Side-chain replacements in a nanobody against a DUF2200 domain-containing protein

The target was a DUF2200 domain-containing protein: MARPHIFKTSFASIYPHYIAKAEKKGRSQSEVDQIIQWLTGYTEEALQSVIDAEIDFETFFSEAPSLNPNRELIQGVVCGVRVETVDDPTMKEIRYLDKLIDELAKGKAMSQILRSSS

The starting nanobody, numbered sequentially along its chain, was: EVQLVESGGGLVQPGGSLRLSCAASGRTVEDLAMAWYRQAPGKGRELVAGITGIVFTYYADSVKGRFTISRDNAKNTLYLQMNSLRPEDTAVYYCAASEVIYSDDGQLREGAWNYWGQGTLVTVSS

Modelled complex:
Amino acid sequence: MARPHIFKTSFASIYPHYIAKAEKKGRSQSEVDQIIQWLTGYTEEALQSVIDAEIDFETFFSEAPSLNPNRELIQGVVCGVRVETVDDPTMKEIRYLDKLIDELAKGKAMSQILRSSS
Amino acid sequence: EVQLVESGGGLVQPGGSLRLSCAASGRTVEDLAMAWYRQAPGKGRELVAGITGIVFTYYADSVKGRFTISRDNAKNTLYLQMNSLRPEDTAVYYCAASEVIYSDDGQLREGAWNYWGQGTLVTVSS
Repeated sequence: MARPHIFKTSFASIYPHYIAKAEKKGRSQSEVDQIIQWLTGYTEEALQSVIDAEIDFETFFSEAPSLNPNRELIQGVVCGVRVETVDDPTMKEIRYLDKLIDELAKGKAMSQILRSSS
Repeated sequence: EVQLVESGGGLVQPGGSLRLSCAASGRTVEDLAMAWYRQAPGKGRELVAGITGIVFTYYADSVKGRFTISRDNAKNTLYLQMNSLRPEDTAVYYCAASEVIYSDDGQLREGAWNYWGQGTLVTVSS
């Protein structure tokens, strides 16, 4: 199965689009960064290094310091795609991020976006 | 339910440009999986371009580099910008959408589309 082109797209080229989507709805870059850090375990400094180095999406997730196990609690639809049914593991991580940014843009509270186990 | 109305088709010379529009109602286009299909006379309907996210756009090889799919959320409209048009681009162009597409591998699949417009004719003729 051929991998999607998004895997070789730099995270840095997409990151401003996530910021813009959030800011159009009155949310902040800080909240976007918190989501990314929660999902991946990157510190603020490490995330900036990834952005500066233009690391691609495939590498971004494969080298994430600590993918949050609570990301498996993420369910639902983003842009017509049901996240829990995505088969490719790398695509699924990217769709998790898309879903969380969409929830932010739709006004969901950070405490609900950043899933916690019961 | 979603309704889709295409416009912008017409007669154009080879090398010309057209922009197709698909006005949506019932749902916000940013929440939909959306695509453009085309059907030439006597042929099956084929995917031209699709969009399922900020970076998840899809193009048929025959149109890559010439056509651009985009959305305007404020106008609730999907667009297809068609440049460098060729006679083989002659077809009825359809807008398609779904609230949910089921894709286990992240690929855009035929048969995924619940809503269709009625189409707009594009004729490219010398």

Nothing was measured in a lab, so every structure and every effect here is a computed prediction.

The first step put glutamate in place of Tyr102 in the binder's CDR3, which was expected to strengthen the complex. The tyrosine had only grazed target Arg82, and the glutamate made no lasting contact, although binder Thr52 began to pack against target Val81. An acid may suit a spot near an arginine, but no salt bridge appeared to support that. This design became the running best.

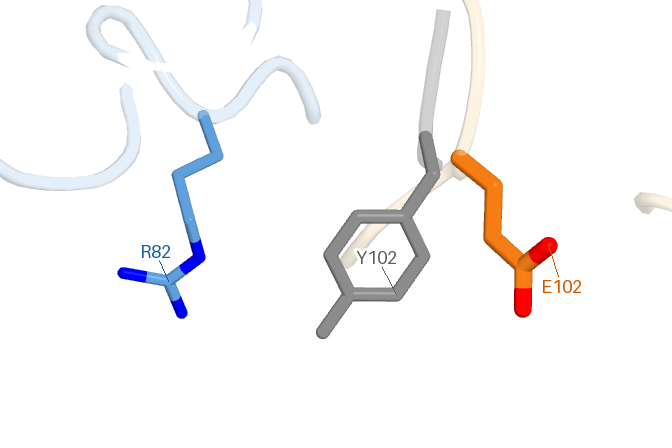
Glutamate in place of binder Tyr102 beside target Arg82, with the old side chain gray, the new one orange and the target blue. Here and below, any dashes link polar atoms that lie close in one sampled model; a bond that most other predictions lack is treated as absent in the text.

With valine in place of Leu32, lysine in place of Ile54 and asparagine in place of Gly106, the binder's predicted hold loosened greatly. No reliable binding arrangement emerged. Binder Leu32 and Gly106 had been marginal contacts, whereas Ile54 in CDR2 had rested against target His17 and Tyr18. Putting a charge against that aromatic patch was a likely culprit, though it was not tested alone.

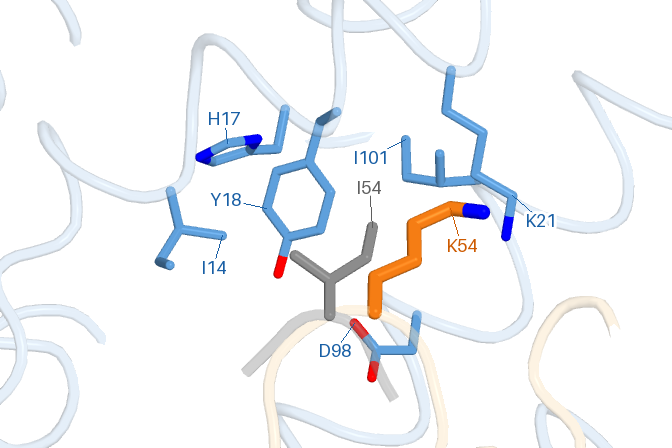
Lysine in place of binder Ile54, overlaid on the earlier pose, with target His17, Tyr18 and Lys21.

When alanine went in place of binder Thr52, binding was predicted to weaken. This CDR2 threonine had packed against target Val81 and made two hydrogen bonds to target Arg95. Alanine kept only the one involving the backbone, and binder Tyr58 also lost its bond to that arginine. Threonine's hydroxyl may therefore have helped position Arg95 for both partners.

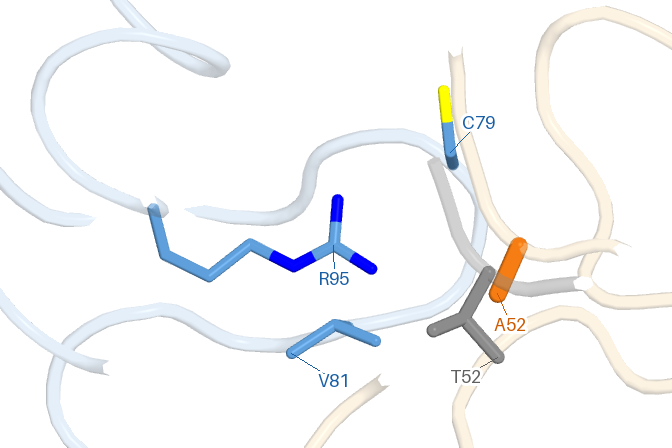
Alanine in place of binder Thr52, with target Cys79, Val81 and Arg95.

Modelling aspartate in place of Glu30, tyrosine in place of Phe56 and aspartate in place of Asn114 suggested far poorer binding. The shorter acid in the binder's CDR1 lost the salt bridge to target Lys21. Binder Tyr56 gained a hydrogen bond to target Asp98 but left Met91, and binder Val55 shifted from target Ile6 to His17. Position 114 had no regular contact either way, so the other two replacements were the likelier causes.

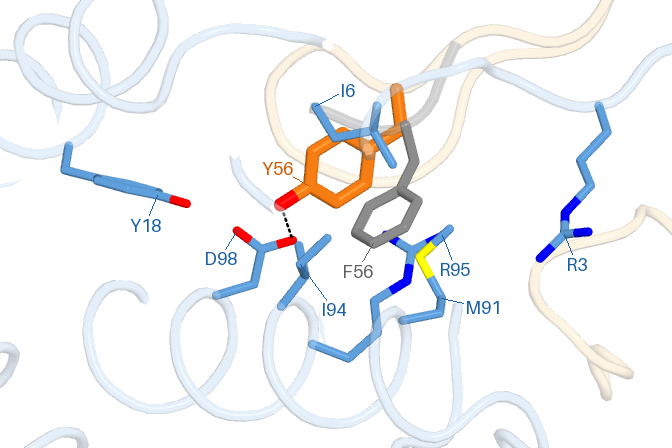
Tyrosine in place of binder Phe56, with target Ile6, Met91, Ile94, Arg95 and Asp98.

Tyrosine in place of binder Phe56, this time alone, was expected to weaken the complex. Phenylalanine had sat among target Ile6, Met91, Ile94 and Arg95. Tyrosine lost Ile94, while binder Ile54 picked up target Asp98. The added hydroxyl probably fitted this largely nonpolar pocket poorly. The penalty was smaller than in the previous step, implying that the accompanying replacements had added to it there.

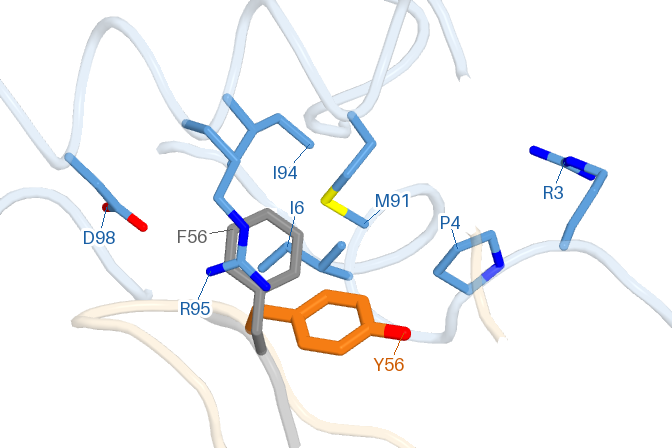
Tyrosine in place of binder Phe56, with target Pro4, Ile6, Met91, Ile94 and Arg95.

With glycine in place of Thr52, isoleucine in place of Thr57 and arginine in place of Glu99, the binder's hold was predicted to loosen sharply. The complex could not be modelled with confidence. Binder Thr57 had only brushed target His5, and Glu99 had skimmed target Val77 and Gly80. Glycine removed the Thr52 side chain that had engaged target Val81 and Arg95, which plausibly explained part of the loss.

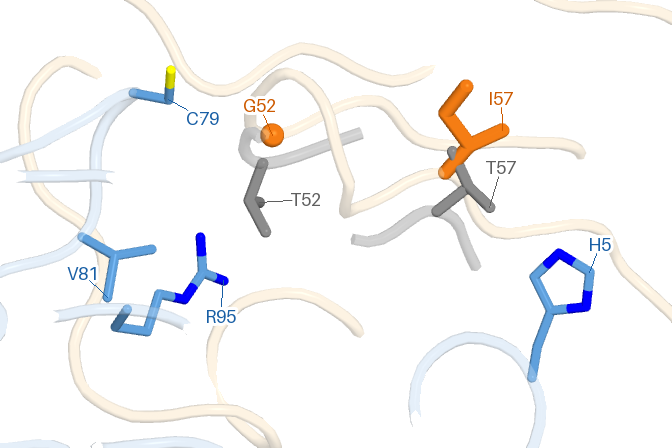
Glycine in place of binder Thr52 and isoleucine in place of Thr57, with target His5, Val81 and Arg95.

When the binder took aspartate in place of Glu30, asparagine in place of Thr52, alanine in place of Gly53 and valine in place of Glu99, computed binding weakened greatly. There was no dependable pose to inspect. The replacements altered the partners of target Lys21 and Arg95 together, and added a methyl group near target Cys79 and Asp98, so the blame could not be divided.

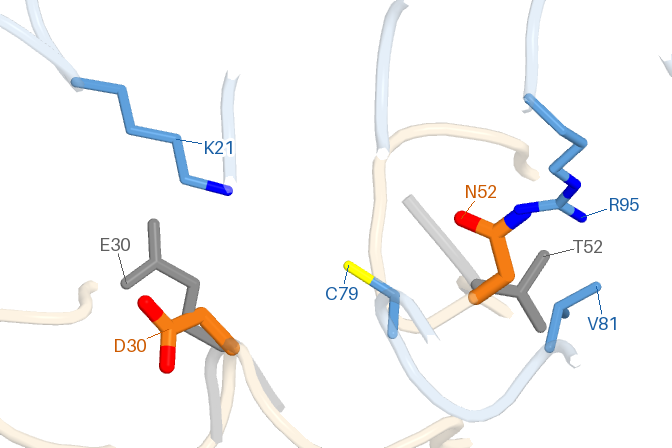
Asparagine in place of binder Thr52 and aspartate in place of Glu30, overlaid on the earlier pose, with target Lys21, Val81 and Arg95.

Modelling isoleucine in place of Val55, serine in place of Glu99 and phenylalanine in place of Ile101 in the binder suggested much poorer binding. Residue 55 kept target Ile14 but traded Ile6 for Tyr18 and Phe57. Binder Phe101 retained the backbone hydrogen bond to target Gly80 but lost isoleucine's packing against Val81. Binder Tyr58 and Val100 also let go of target Arg95 and Val77, respectively. Despite new contacts from binder Asp31 and Ile54, the larger side chains may have seated the loops less well.

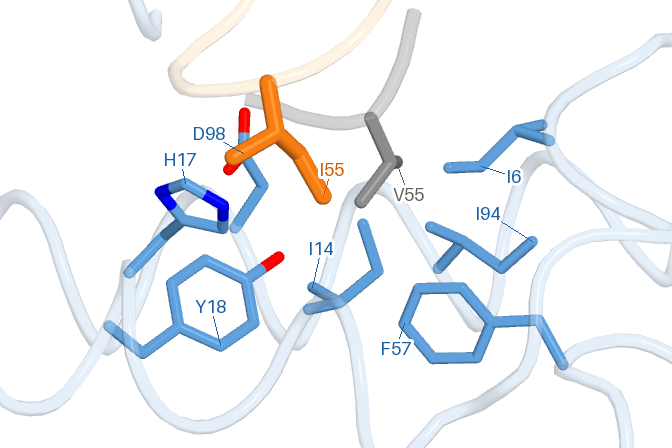
Isoleucine in place of binder Val55, with target Ile6, Ile14, Tyr18 and Phe57.

Glutamine in place of binder Tyr58 was expected to weaken the complex. The CDR2 tyrosine had leaned on target Arg3 and hydrogen-bonded to Arg95, while glutamine found no consistent partner. Binder Ile54 gained contacts with target Asp98 and Ile101, but binder Val55 lost target Ile6. A flexible polar side chain apparently could not stand in for the ring.

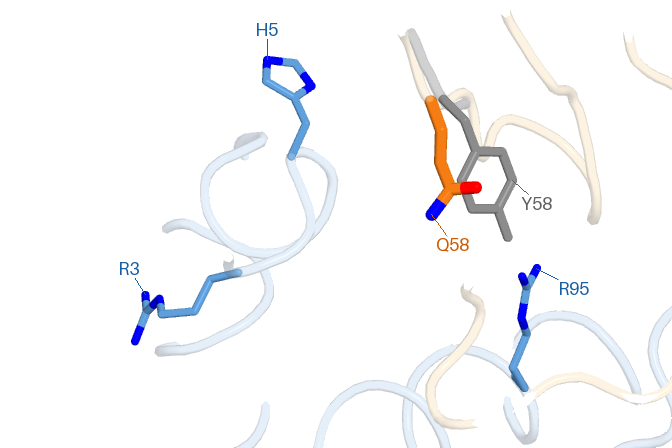
Glutamine in place of binder Tyr58, with target Arg3, His5 and Arg95.

With glycine in place of Thr52, isoleucine in place of Thr57, arginine in place of Glu99 and glycine in place of Ala112, the binder's modelled hold loosened drastically. This repeated an earlier trio and again gave no trustworthy pose. Binder Ala112 had made no steady contact with the target, and trimming it brought no rescue.

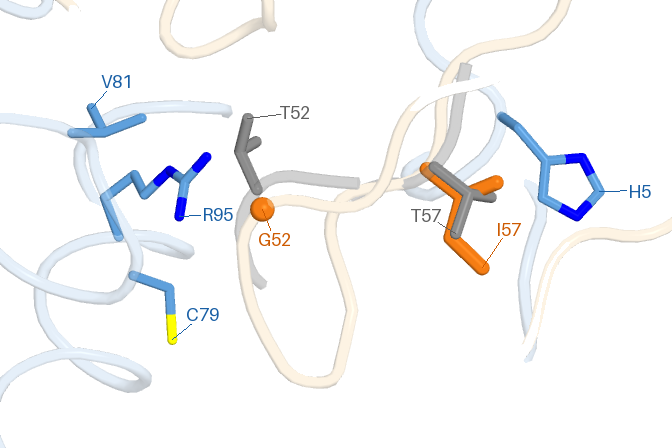
Glycine in place of binder Thr52 and isoleucine in place of Thr57, with target His5, Cys79, Val81 and Arg95.

When isoleucine went in place of Leu32, tryptophan in place of Asp104 and glutamine in place of Gly106, binding was predicted to weaken. Binder Trp104 reached target Met91 and Met1 where aspartate had held nothing, and binder Glu102 gained a backbone hydrogen bond to target Thr85. Binder residue 32 stayed marginal, and residue 106 lost its faint touch on target Ala2. Meanwhile binder Tyr58 lost its bond to target Arg95, so the bulky indole may have won its contacts at the expense of the existing fit.

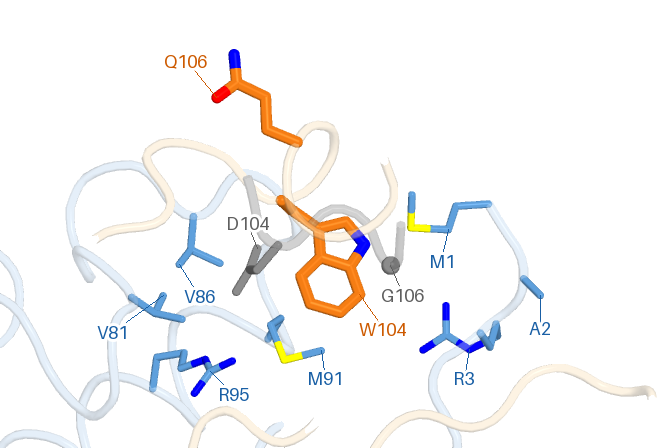
Tryptophan in place of binder Asp104 and glutamine in place of Gly106, with target Met1, Ala2, Met91 and Arg95.

Modelling glutamate in place of Thr52, glutamine in place of Gly53, tyrosine in place of Asp104 and tryptophan in place of Asp105 suggested far poorer binding. The binder could not be placed reliably. Its Thr52 and Gly53 had lain close to target Val81, Arg95 and Cys79, where longer side chains may have lacked room. The two new CDR3 aromatics could also have contributed.

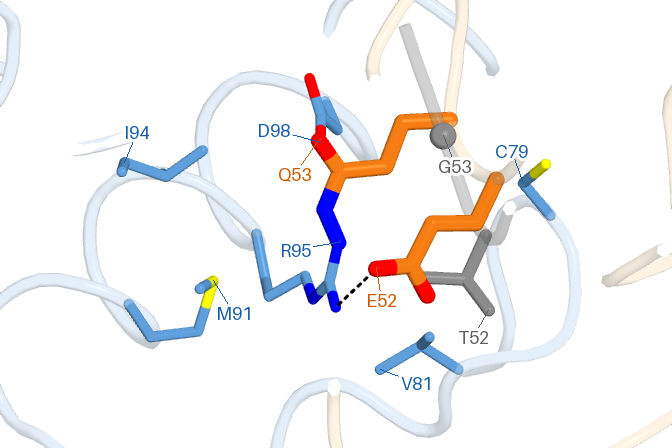
Glutamate in place of binder Thr52 and glutamine in place of Gly53, with target Cys79, Val81, Arg95 and Asp98.

With serine in place of Thr52, tyrosine in place of Phe56, aspartate in place of Ser103 and aspartate in place of Gly111, the binder's predicted hold loosened greatly. No convincing pose was found. Serine kept a hydroxyl but lacked threonine's methyl group, and binder Tyr56 had already been unfavorable alone. Neither CDR3 position had been in regular contact, and their separate effects could not be read from this step.

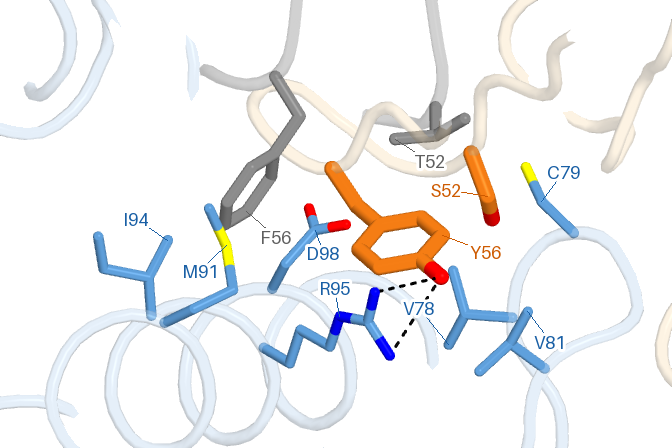
Tyrosine in place of binder Phe56 and serine in place of Thr52, with target Val81, Met91, Ile94 and Arg95.

When phenylalanine went in place of binder Val100, computed binding weakened. Both side chains packed against target Val77. Elsewhere, binder Asp105 gained a salt bridge to target Arg95, binder Ile54 met target Asp98, and binder Asp31 moved clear of the like-charged target Asp102. These changes looked helpful, so the contacts did not explain the result.

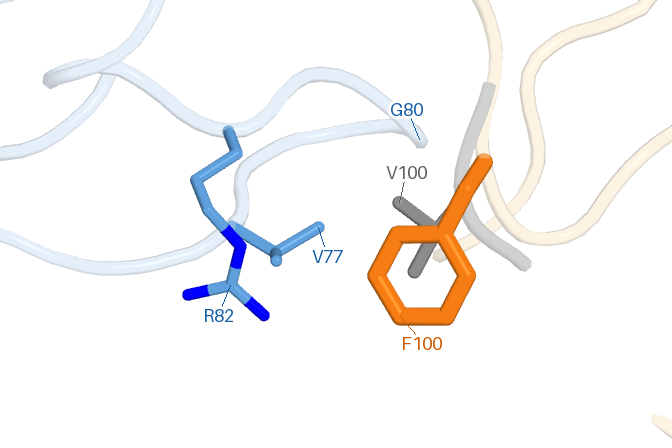
Phenylalanine in place of binder Val100, with target Val77, Gly80 and Arg82.

Modelling isoleucine in place of Phe56, phenylalanine in place of Tyr58, leucine in place of Gly106 and glycine in place of Gln107 suggested better binding. Binder Ile56 kept target Met91, Ile94 and Arg95, exchanging Ile6 for Asp98. Binder Phe58 gave up target Arg3 and the Arg95 hydrogen bond and lay against Pro4 and Met91 instead. Neither new CDR3 residue held a steady contact. Binder Ile54 gained packing against target Asp98 and Ile101 and a backbone hydrogen bond to Asp98, while binder Thr52 and Val55 lost target Val81 and Ile6, respectively. A smaller nonpolar residue at 56 may have let CDR2 settle differently, but no replacement was isolated. All four were carried into the new running best.

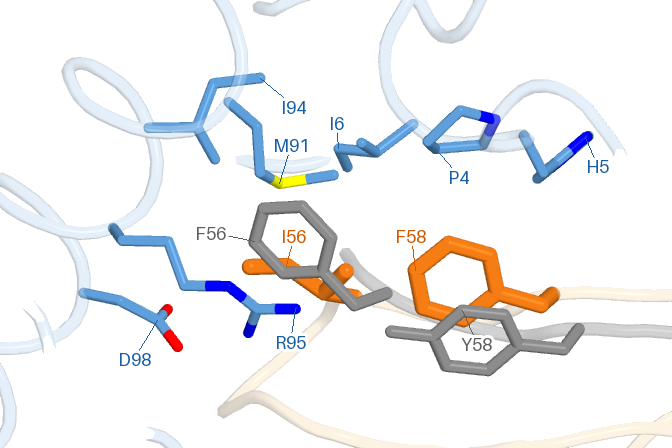
Isoleucine in place of binder Phe56 and phenylalanine in place of Tyr58, with target Pro4, Met91, Ile94, Arg95 and Asp98.

Tyrosine in place of Phe58, aspartate in place of Ser103 and histidine in place of Asp104 were together expected to strengthen the complex. Binder Tyr58 kept target Pro4, left Met91 and recovered the Arg95 hydrogen bond. Where binder Ser103 had only brushed target Thr85 and Val86, aspartate packed against Val86, paired backbones with Asp87 and formed a salt bridge to Arg95. Binder His104 added a hydrogen bond to target Asp87, presumably also relieving the repulsion between two acids. Binder Ile101 gained a backbone bond to target Arg82. The better charge match was a plausible reason for the gain, though the credit belonged to the whole set, which became the running best.

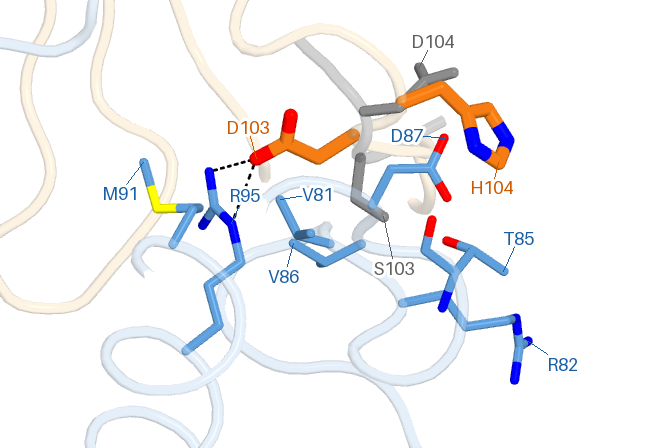
Aspartate in place of binder Ser103 and histidine in place of Asp104, with target Thr85, Val86, Asp87 and Arg95.

With asparagine in place of Tyr58, the binder's hold was predicted to loosen severely. This one replacement left no reliable pose. Asparagine was probably too short to cover target Pro4 and reach Arg95 as tyrosine had. Since glutamine had also fared poorly, while phenylalanine had been part of an improvement, the ring seemed more important here than the ability to hydrogen-bond.

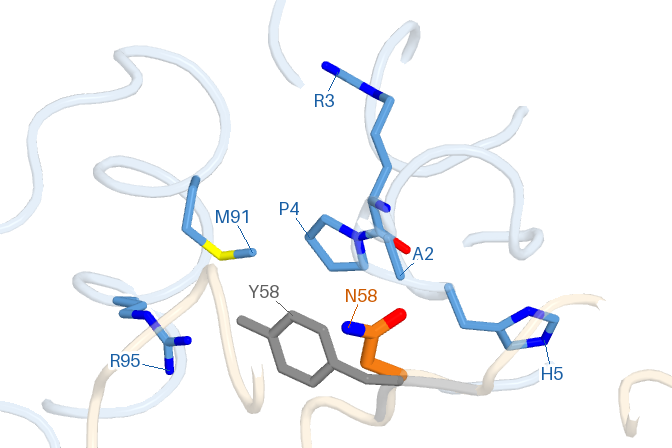
Asparagine in place of binder Tyr58, overlaid on the earlier pose, with target Pro4, Met91 and Arg95.

When the binder took phenylalanine in place of Ile56, tyrosine in place of Glu102, serine in place of Asp103 and aspartate in place of His104, predicted binding weakened greatly. These returns to the starting residues gave no dependable pose. They removed the glutamate lying against target Thr85, the acid paired with target Arg95 and the histidine bonded to target Asp87, and put a ring back at 56. Binder Leu106 and Gly107, the only replacements left, were evidently not enough alone.

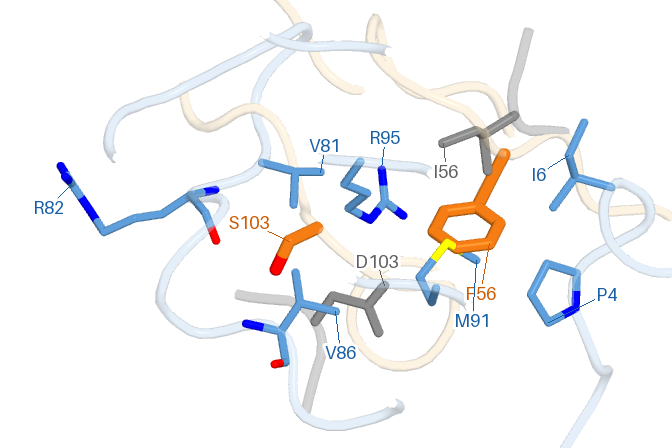
Serine in place of binder Asp103 and phenylalanine in place of Ile56, overlaid on the earlier pose, with target Val86, Met91 and Arg95.

The best design overall came from the sixteenth step. It carried isoleucine in place of Phe56, glutamate in place of Tyr102, aspartate in place of Ser103, histidine in place of Asp104, leucine in place of Gly106 and glycine in place of Gln107. Its interface was modelled with confidence, and its predicted binding was far better than that of the starting nanobody.

Its sequence was: EVQLVESGGGLVQPGGSLRLSCAASGRTVEDLAMAWYRQAPGKGRELVAGITGIVITYYADSVKGRFTISRDNAKNTLYLQMNSLRPEDTAVYYCAASEVIEDHDLGLREGAWNYWGQGTLVTVSS

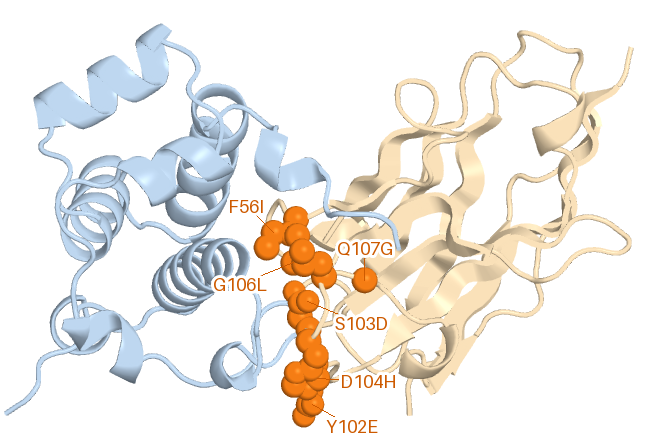
The whole final complex, with the target pale blue, the binder pale orange and the side chains that differ from the start as orange spheres.

Overall, the predictions favored a binder that surrounded target Arg95, with hydrogen bonds from threonine at 52 and tyrosine at 58 and a salt bridge from aspartate at 103. Single replacements supported the threonine and an aromatic ring at 58, whereas the aspartate was only tried in groups. Between 52 and 58, the favored CDR2 side chains were branched and nonpolar: Ile54 against target Tyr18, Lys21, Asp98 and Ile101, Val55 against target Ile14 and His17, and Ile56 against target Met91, Ile94 and Arg95.

In CDR3, the predictions favored following the target loop from Val77 to Asp88. Binder Val100 and Ile101 supplied aliphatic packing, with Ile101 also pairing backbones, while Glu102 lay on target Thr85 and His104 bonded to target Asp87. Binder Leu106, without a partner when introduced, ended up against target Pro4, Phe7, Asp88 and Met91. In CDR1, the acids Glu30 and Asp31 paired with target Lys21 and Lys106.

The predictions disfavored giving up the binder's threonine at 52, or placing tyrosine at 56, an amide side chain at 58 or phenylalanine at 100. With less certainty, because they came only in combinations, they also argued against lysine at 54, a shorter acid at 30 and extra bulk at 53, 55 or 101.